Reshaping a minibinder against a fungal cupredoxin

The target was a cupredoxin from the fungal order Pleosporales, and the sequence used may represent just one domain of the protein.

Target sequence: MFSSTLVALAALPLAFAQYYPQANATSTYAPSASGTAAPAVQTVTVGLGGLIFTPDTIHAKAGEKIAFEFYPKNHSVVQADFDNPCNPSDNAIFSGFFPTTAPGPNEKTFEITVKDDKPIWLYCAALLPSPHCAQGMVAVINPP

The binder was a minibinder of 64 residues, arranged in three helices.

Starting sequence: DRDFVPLARLQIRLNKAKAVSPLSEESEKELEKQMEEMMDPNATDEAVEAYRKLLEEMIKKLEQ

Computed backbone of the complex, before any changes:
């Protein structure tokens, strides 16, 4: 009765970067292993299961892409300075707001290309039902 | 590997507390100095931990 639903990690490593596991937690995506590979794209979910980014710590090299997928009810991706959280930095990354009906994800995504190895501090600027950033809805790309 | 998301959450809590009870100029300067040391690419673990402790001390003082 206690060991029923754990999904096996049948990870044959095939350029694992951005693949979402299916419900059975194995990679069922057929890899395209020709001599030409697209740049890796990492996917970050925004608001799946709560006021969170998942993952909330992201490592990416210059030239790599990060795609943000949005979940109910309304979320955003905004860049802040570390010492002034919950406020946009000068020339901040800003996705706009993505109101999303259940179950999500929103059909639209927001994508960035990482330019260098410097930290990028992110938060959600949505205010309802209470301010998401004040609830700790934050992430970092390339922490120092 | 250092985990900076909890540190970012402490910074949020500090800024919330500062909106109610401002820090002294001296405390603000100390926070800025230690933040700069912590953000240095060559910062030691000790510098990061010192900043975390300073944040916690300031939050505790302000939230009393």
């Amino acid at each position: 009765m206690f060991s029923s639903t754990l999904v096996a990690l049948a990870a044959l490593p095939l350029a694992f970067a951005q693949y979402y596991p299916q419900a059975n937690a194995t990679s069922t995506y057929a890899p395209s292993a020709s001599g030409t590979a697209a740049p890796a794209v990492q996917t970050v979910t925004v608001g799946l299961g709560g006021l969170i980014f998942t993952p909330d710590t992201i490592h990416a090299k210059a030239g790599e892409k990060i795609a943000f997928e949005f979940y109910p009810k309304n979320h955003s991706v905004v860049q802040a300075d570390f010492d002034n959280p919950c406020n946009p930095s000068d020339n901040a990354i800003f996705s706009g707001f993505f109101p999303t009906t259940a179950p999500g994800p929103n059909e639209k995504t927001f994508e960035i290309t990482v330019k260098d190895d410097k930290p990028i501090w992110l938060y959600c600027a949505a205010l309802l039902p209470s301010p998401h950033c004040a609830q700790g809805m934050v992430a970092v790309i390339n922490p120092p | 590997d250092r985990d900076f998301v909890p540190l970012a959450r402490l910074q949020i809590r500090l800024n919330k507390a500062k909106a109610v009870s401002p820090l002294s100029e001296e405390s603000e300067k100390e926070l800025e100095k230690q933040m700069e040391e912590m953000m240095d690419p060559n910062a030691t673990d000790e510098a990061v931990e010192a900043y975390r402790k300073l944040l916690e001390e300031m939050i505790k003082k302000l939230e009393q």

The site on the target combined a loop running from Ala80 to Cys86, strand residues including Trp121 and Val138, and a helical stretch bearing Cys133 and Ala134. Loop residues Asp56, Gly136, Pro143 and Pro144 also contributed, giving a surface of aromatic rings, prolines and acidic side chains. The starting binder met it mostly through its first helix, with support from the other two.

All the structures here were computed, so every effect on binding should be read as a prediction from those models, not as a measurement. A script chose each substitution and made it on the best design so far, which we will call the parent.

1. The short version for V5H: much worse predicted binding. Val5, in the binder's first helix, had packed against the target's Asp56. With histidine there, the model could not place the binder with confidence, so there were no reliable new contacts to inspect. A larger, polar ring may have fitted poorly where a compact side chain had sat. The parent kept its valine.

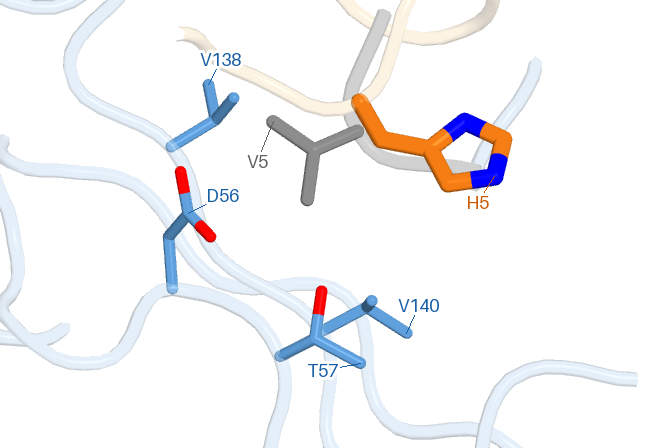
V5H, with the mutant laid onto the parent's pose near target Asp56, Thr57, Val138 and Val140; in these close-ups the old side chain is gray, the new one orange and the target's residues blue. The close-ups each come from a single predicted structure, whose polar contacts are dashed; some don't hold up in repeat predictions, and the text doesn't count them.

2. Versus the parent, R2L was predicted to bind worse. Arg2 lay in a loop at the start of the binder and had no lasting contact with the target, yet the leucine mutant gave no trustworthy pose. The contacts did not explain this result, although losing a positive charge could matter when approaching an acidic site. Arg2 stayed.

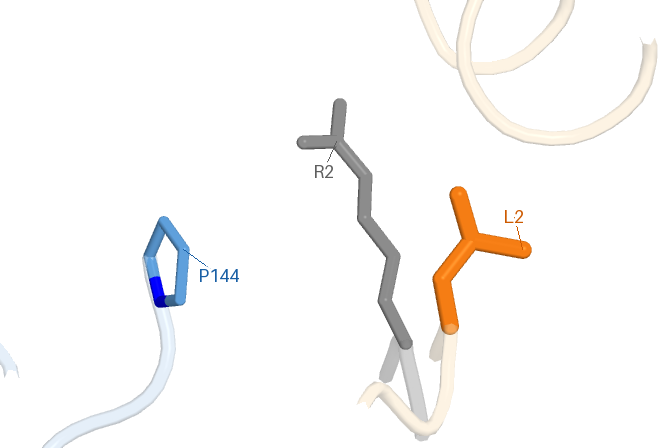
R2L, shown with the target's Pro144.

3. Mutant M35R was classed as strongly affinity-enhancing in the prediction. Met35, in the binder's second helix, had packed against the target's Phe82 and Asp83. Arginine preserved that packing and added a salt bridge to Asp83. Its shape seems well suited to such a spot, since the long hydrocarbon stem can lie against a ring while the charged tip pairs with the neighboring carboxylate. This mutant became the parent.

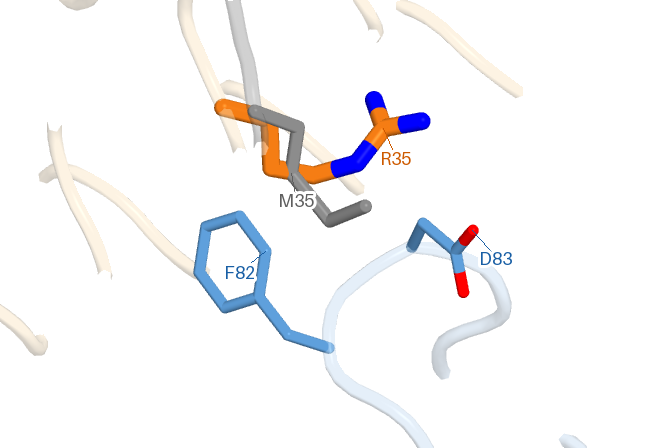
M35R, shown with the target's Phe82 and Asp83.

4. For M38P, the short answer was a large predicted loss of binding. The binder's Met38 had rested against target Phe82, whereas proline only grazed Pro144. The first helix changed its contacts too. Binder Gln11 gave up packing on Asp83 and Pro85 and formed a hydrogen bond to the Phe82 backbone, while Asn15 lost its bond to the Asp83 backbone. Binder Ile12 and Lys16 picked up contacts with target Ala134. Proline cannot donate a backbone hydrogen bond, so it probably disturbed the second helix as well as removing a useful side chain. Met38 was retained.

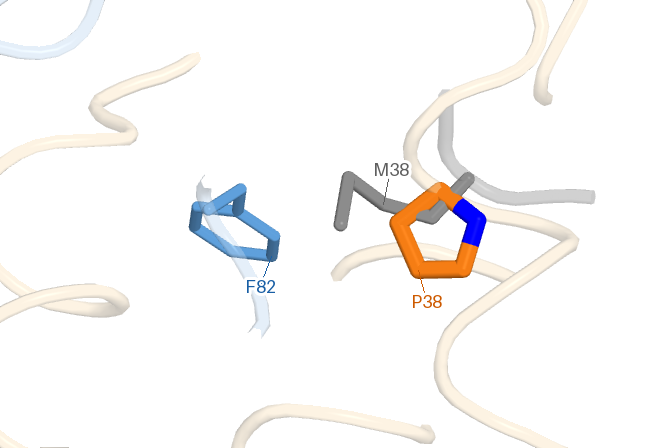
M38P, shown with the target's Phe82.

5. Compared with the parent, Y51F was expected to bind better. This position, in the binder's third helix, packed against target Phe82 both before and after the substitution, so the contacts alone did not account for the gain. The only chemical difference was the loss of a hydroxyl group. One reasonable inference is that a fully nonpolar ring sat more comfortably there, because a hydroxyl is costly to bury without a partner. Phe51 joined Arg35 in the new parent.

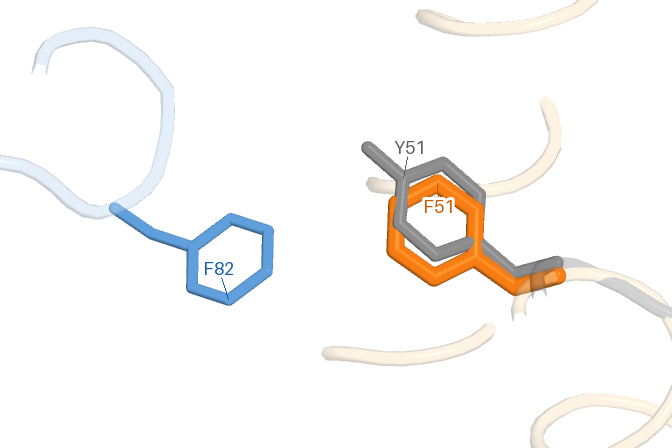
Y51F, shown with the target's Phe82.

6. The prediction marked I12T as sharply affinity-lowering. Ile12, in the binder's first helix, had packed against the target's Pro85, Cys86 and Cys133. Threonine held on to Pro85 but lost both cysteines. It branches in the same way as isoleucine but is shorter and carries a hydroxyl, so it presumably left this nonpolar patch poorly covered. Isoleucine stayed in place.

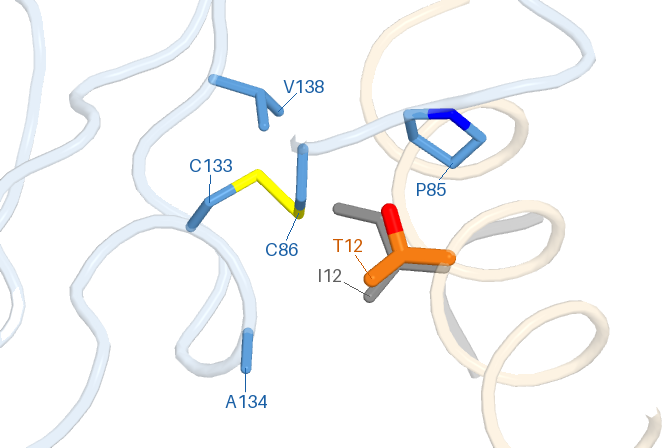
I12T, shown with the target's Pro85, Cys86, Cys133, Ala134 and Val138.

7. In brief, F51V was predicted to give much weaker binding. The binder's Phe51 had reached target Phe82, but valine made no consistent contact with the target. Binder Met39 now touched Phe82, apparently without making up the difference. Valine is nonpolar too, so hydrophobicity alone seemed insufficient, and the position probably needed the reach of a ring. The parent kept Phe51.

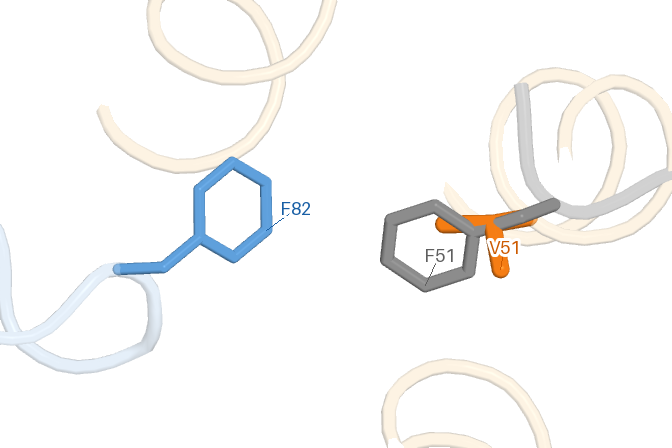
F51V, shown with the target's Phe82.

8. Against the same parent, F51T was predicted to bind far worse. Threonine also lost the contact with target Phe82, and binder Met39 again gained one. Valine and threonine have similar shapes but differ in polarity, so their shared outcome pointed to size as the main problem. Both aromatic residues tried here reached Phe82, and neither small one did. Phe51 remained.

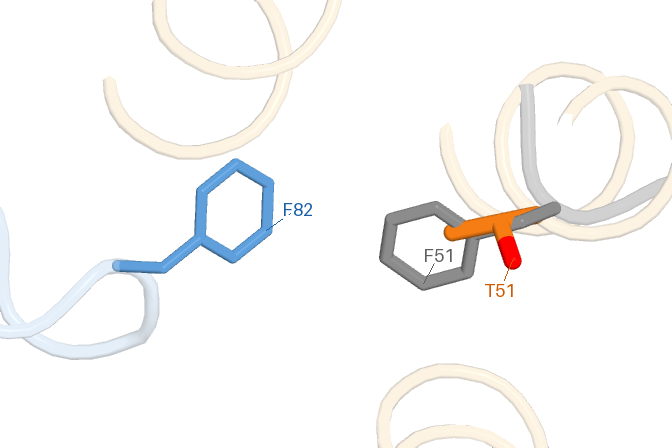
F51T, shown with the target's Phe82.

9. Mutant F4M came out of the modeling as affinity-lowering. Phe4, early in the binder's first helix, had packed against the target's Trp121, Pro143 and Pro144, and methionine touched the same residues. A flexible chain may simply match tryptophan and proline rings less well than a flat aromatic face does. The binder's Asp3 also came close to target Asp56, bringing like charges together, and either effect could have contributed. Phe4 was kept.

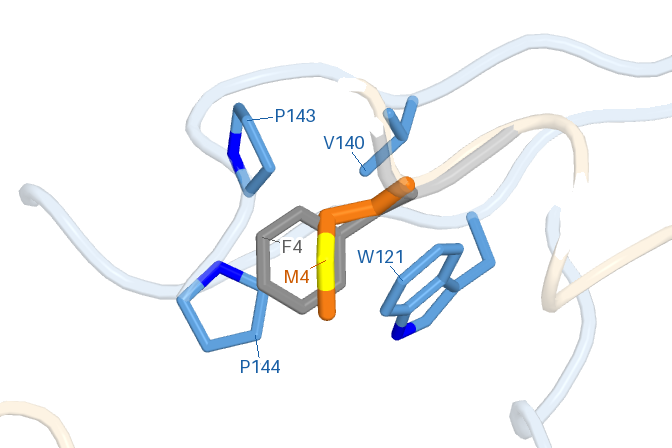
F4M, shown with the target's Trp121, Val140, Pro143 and Pro144.

10. The upshot for N15Y was worse predicted binding. Asn15, in the binder's first helix, had formed a hydrogen bond to the backbone of target Asp83. Tyrosine gave that up, bonded to Asn84 and Asn87 instead, and packed against Asn84 and Pro85. Extra contacts therefore did not guarantee a better prediction. Perhaps the short amide held the loop's backbone more precisely than the bulky ring could hold its new partners. Asn15 stayed.

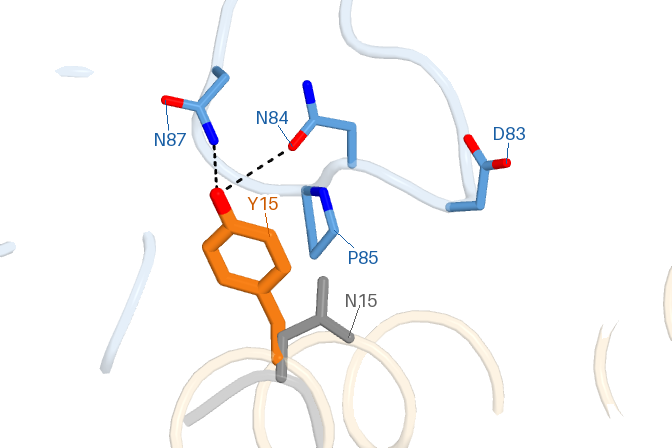
N15Y, shown with the target's Asp83, Asn84, Pro85 and Asn87.

11. Relative to the parent, A8F was predicted to bind better. Ala8, in the middle of the binder's first helix, had touched only the target's Trp121. Phenylalanine kept that contact and extended to Phe82, Pro85 and Val138. The ring appeared to fill a nonpolar space between the target's loop and strands that a methyl group had left largely vacant. This mutant, carrying A8F + M35R + Y51F, became the parent.

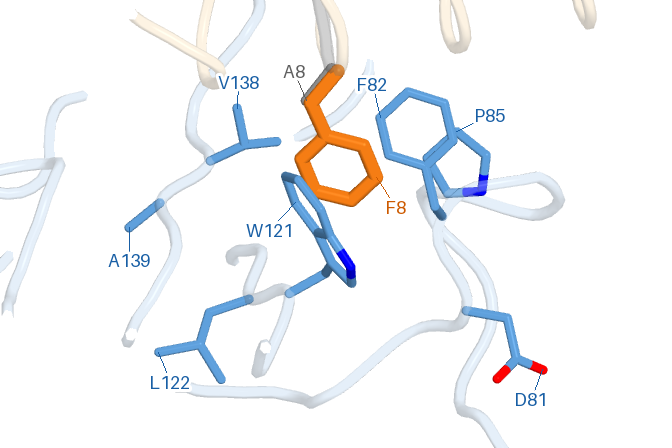
A8F, shown with the target's Asp81, Phe82, Pro85, Trp121, Leu122, Val138 and Ala139.

12. Mutant E36K was rated affinity-preserving in the prediction. Neither glutamate nor lysine at this position in the binder's second helix made a persistent contact with the target. Although it was next door to Arg35, the new positive charge found no partner, which probably explains why the reversal mattered so little. The parent was unchanged.

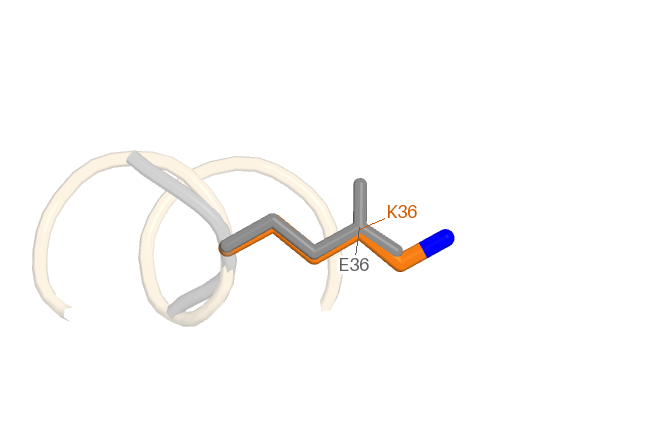
E36K, with no target residue close enough to be drawn.

13. The short version for F8S: a prediction of far weaker binding. Where the binder's Phe8 had packed against target Phe82, Pro85, Trp121 and Val138, serine lost Pro85 and only brushed the others. Binder Val5 gained a contact with Ala139, Ile12 with Ala134, and Gln11 a hydrogen bond to the Phe82 backbone. Meanwhile, Gln11 lost its packing on Asp83 and Pro85, and Asn15 its bond to the Asp83 backbone. A small polar residue seemed to leave the nonpolar space unfilled and let the helix shift. Phe8 was retained.

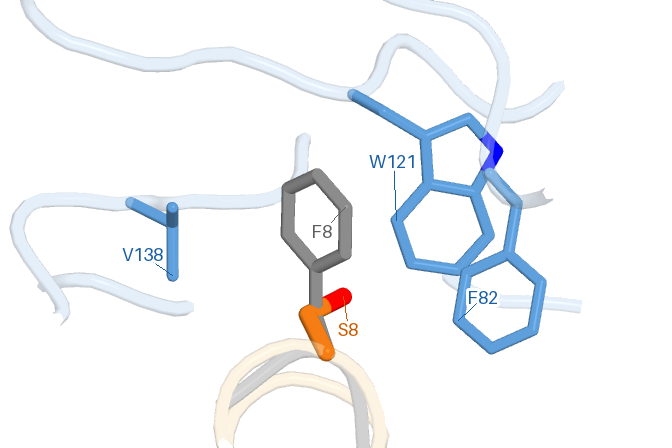
F8S, with the parent laid onto the mutant's pose near the target's Phe82, Trp121 and Val138.

14. Versus the parent, M39L was expected to bind about equally well. Met39, in the binder's second helix, had packed against target Trp121 and Pro144. Leucine kept Trp121 and exchanged Pro144 for Phe82. One nonpolar contact plausibly offset the other, suggesting some freedom of shape at this position. With no clear gain, methionine stayed.

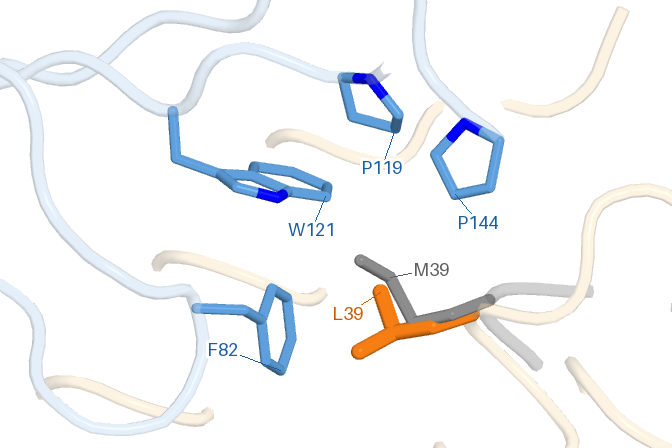
M39L, shown with the target's Phe82, Pro119, Trp121 and Pro144.

15. The prediction labeled E37K as affinity-preserving. This residue of the binder's second helix had no stable target contact with either charge. As at position 36, adding a positive group without a direct partner appeared to achieve little, so Glu37 remained.

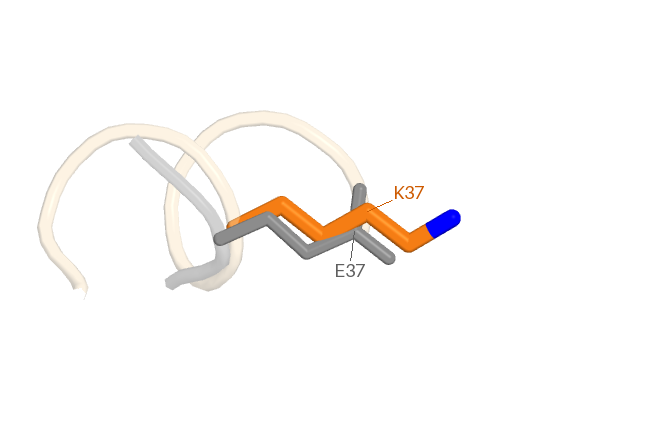
E37K, with no target residue close enough to be drawn.

16. For E56Q, the summary was essentially no change in predicted binding. Glu56 belonged to the binder's third helix and should not be confused with the target's Asp56. Neither it nor glutamine engaged the target consistently, so removing the charge presumably left the interface alone. The substitution was not carried forward.

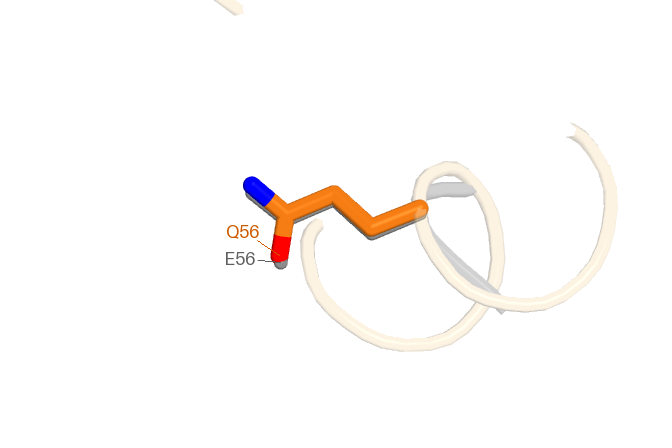
E56Q, with no target residue close enough to be drawn.

17. Set beside the parent, K16A was predicted to bind about as well. Lys16, in the binder's first helix, had no regular contact with the target in the parent, and alanine had none either. The long charged side chain seemed dispensable, but trimming it brought no advantage, and lysine was kept.

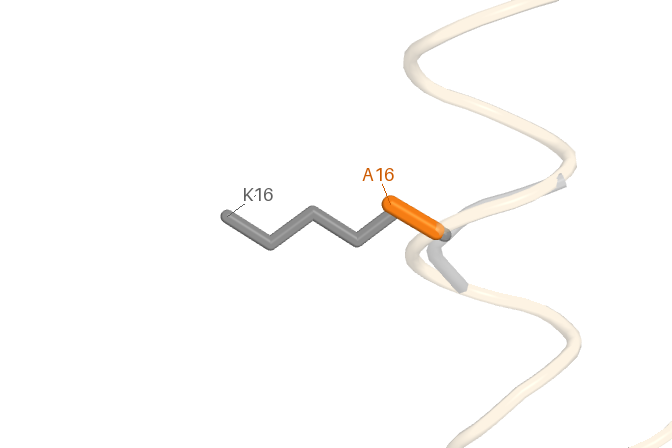
K16A, with no target residue close enough to be drawn.

The best design overall was the mutant from step 11, A8F + M35R + Y51F. It was predicted to bind far better than the starting design, and its interface was modeled with confidence.

Final sequence: DRDFVPLFRLQIRLNKAKAVSPLSEESEKELEKQREEMMDPNATDEAVEAFRKLLEEMIKKLEQ

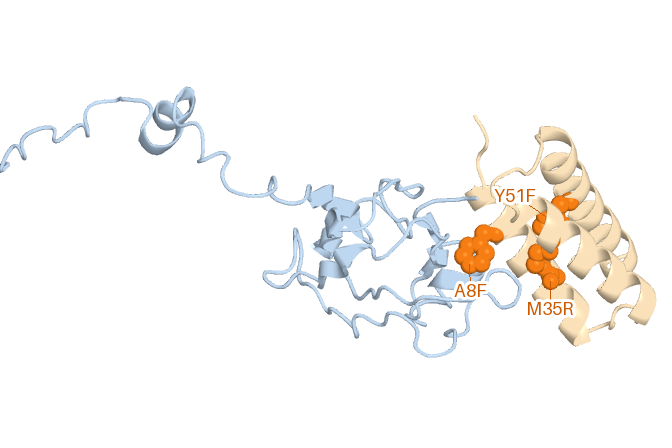
The whole final complex, with the target pale blue, the binder pale orange and the side chains that differ from the start shown as orange spheres.

So what did this target want? The predictions favored generous nonpolar packing around its Phe82 and Trp121. On the binder, that meant phenylalanine at position 8 to span the loop and strands, at 51 to reach Phe82, and at 4 to meet Trp121 and the terminal prolines. They also favored Val5 beside target Asp56, Ile12 over Pro85 and the cysteines, and Met38 against Phe82, with either methionine or leucine at 39.

Among polar residues, the predictions favored those with a well-placed partner: binder Arg35 paired with target Asp83, and Asn15 bonded to the Asp83 backbone. Binder Arg9, which bridged to Asp56 and bonded to the Gly136 backbone, also formed part of the interface, as did Leu7 and Gln11 against Phe82, though none of these was varied.

The models argued against small side chains at binder positions 8, 12 and 51, bulky rings at 5 and 15, and proline within the second helix. They also preferred keeping Arg2, for reasons that remained unclear. Changing charges at 16, 36, 37 and 56, where no steady target contact was made, left predicted binding about where it was.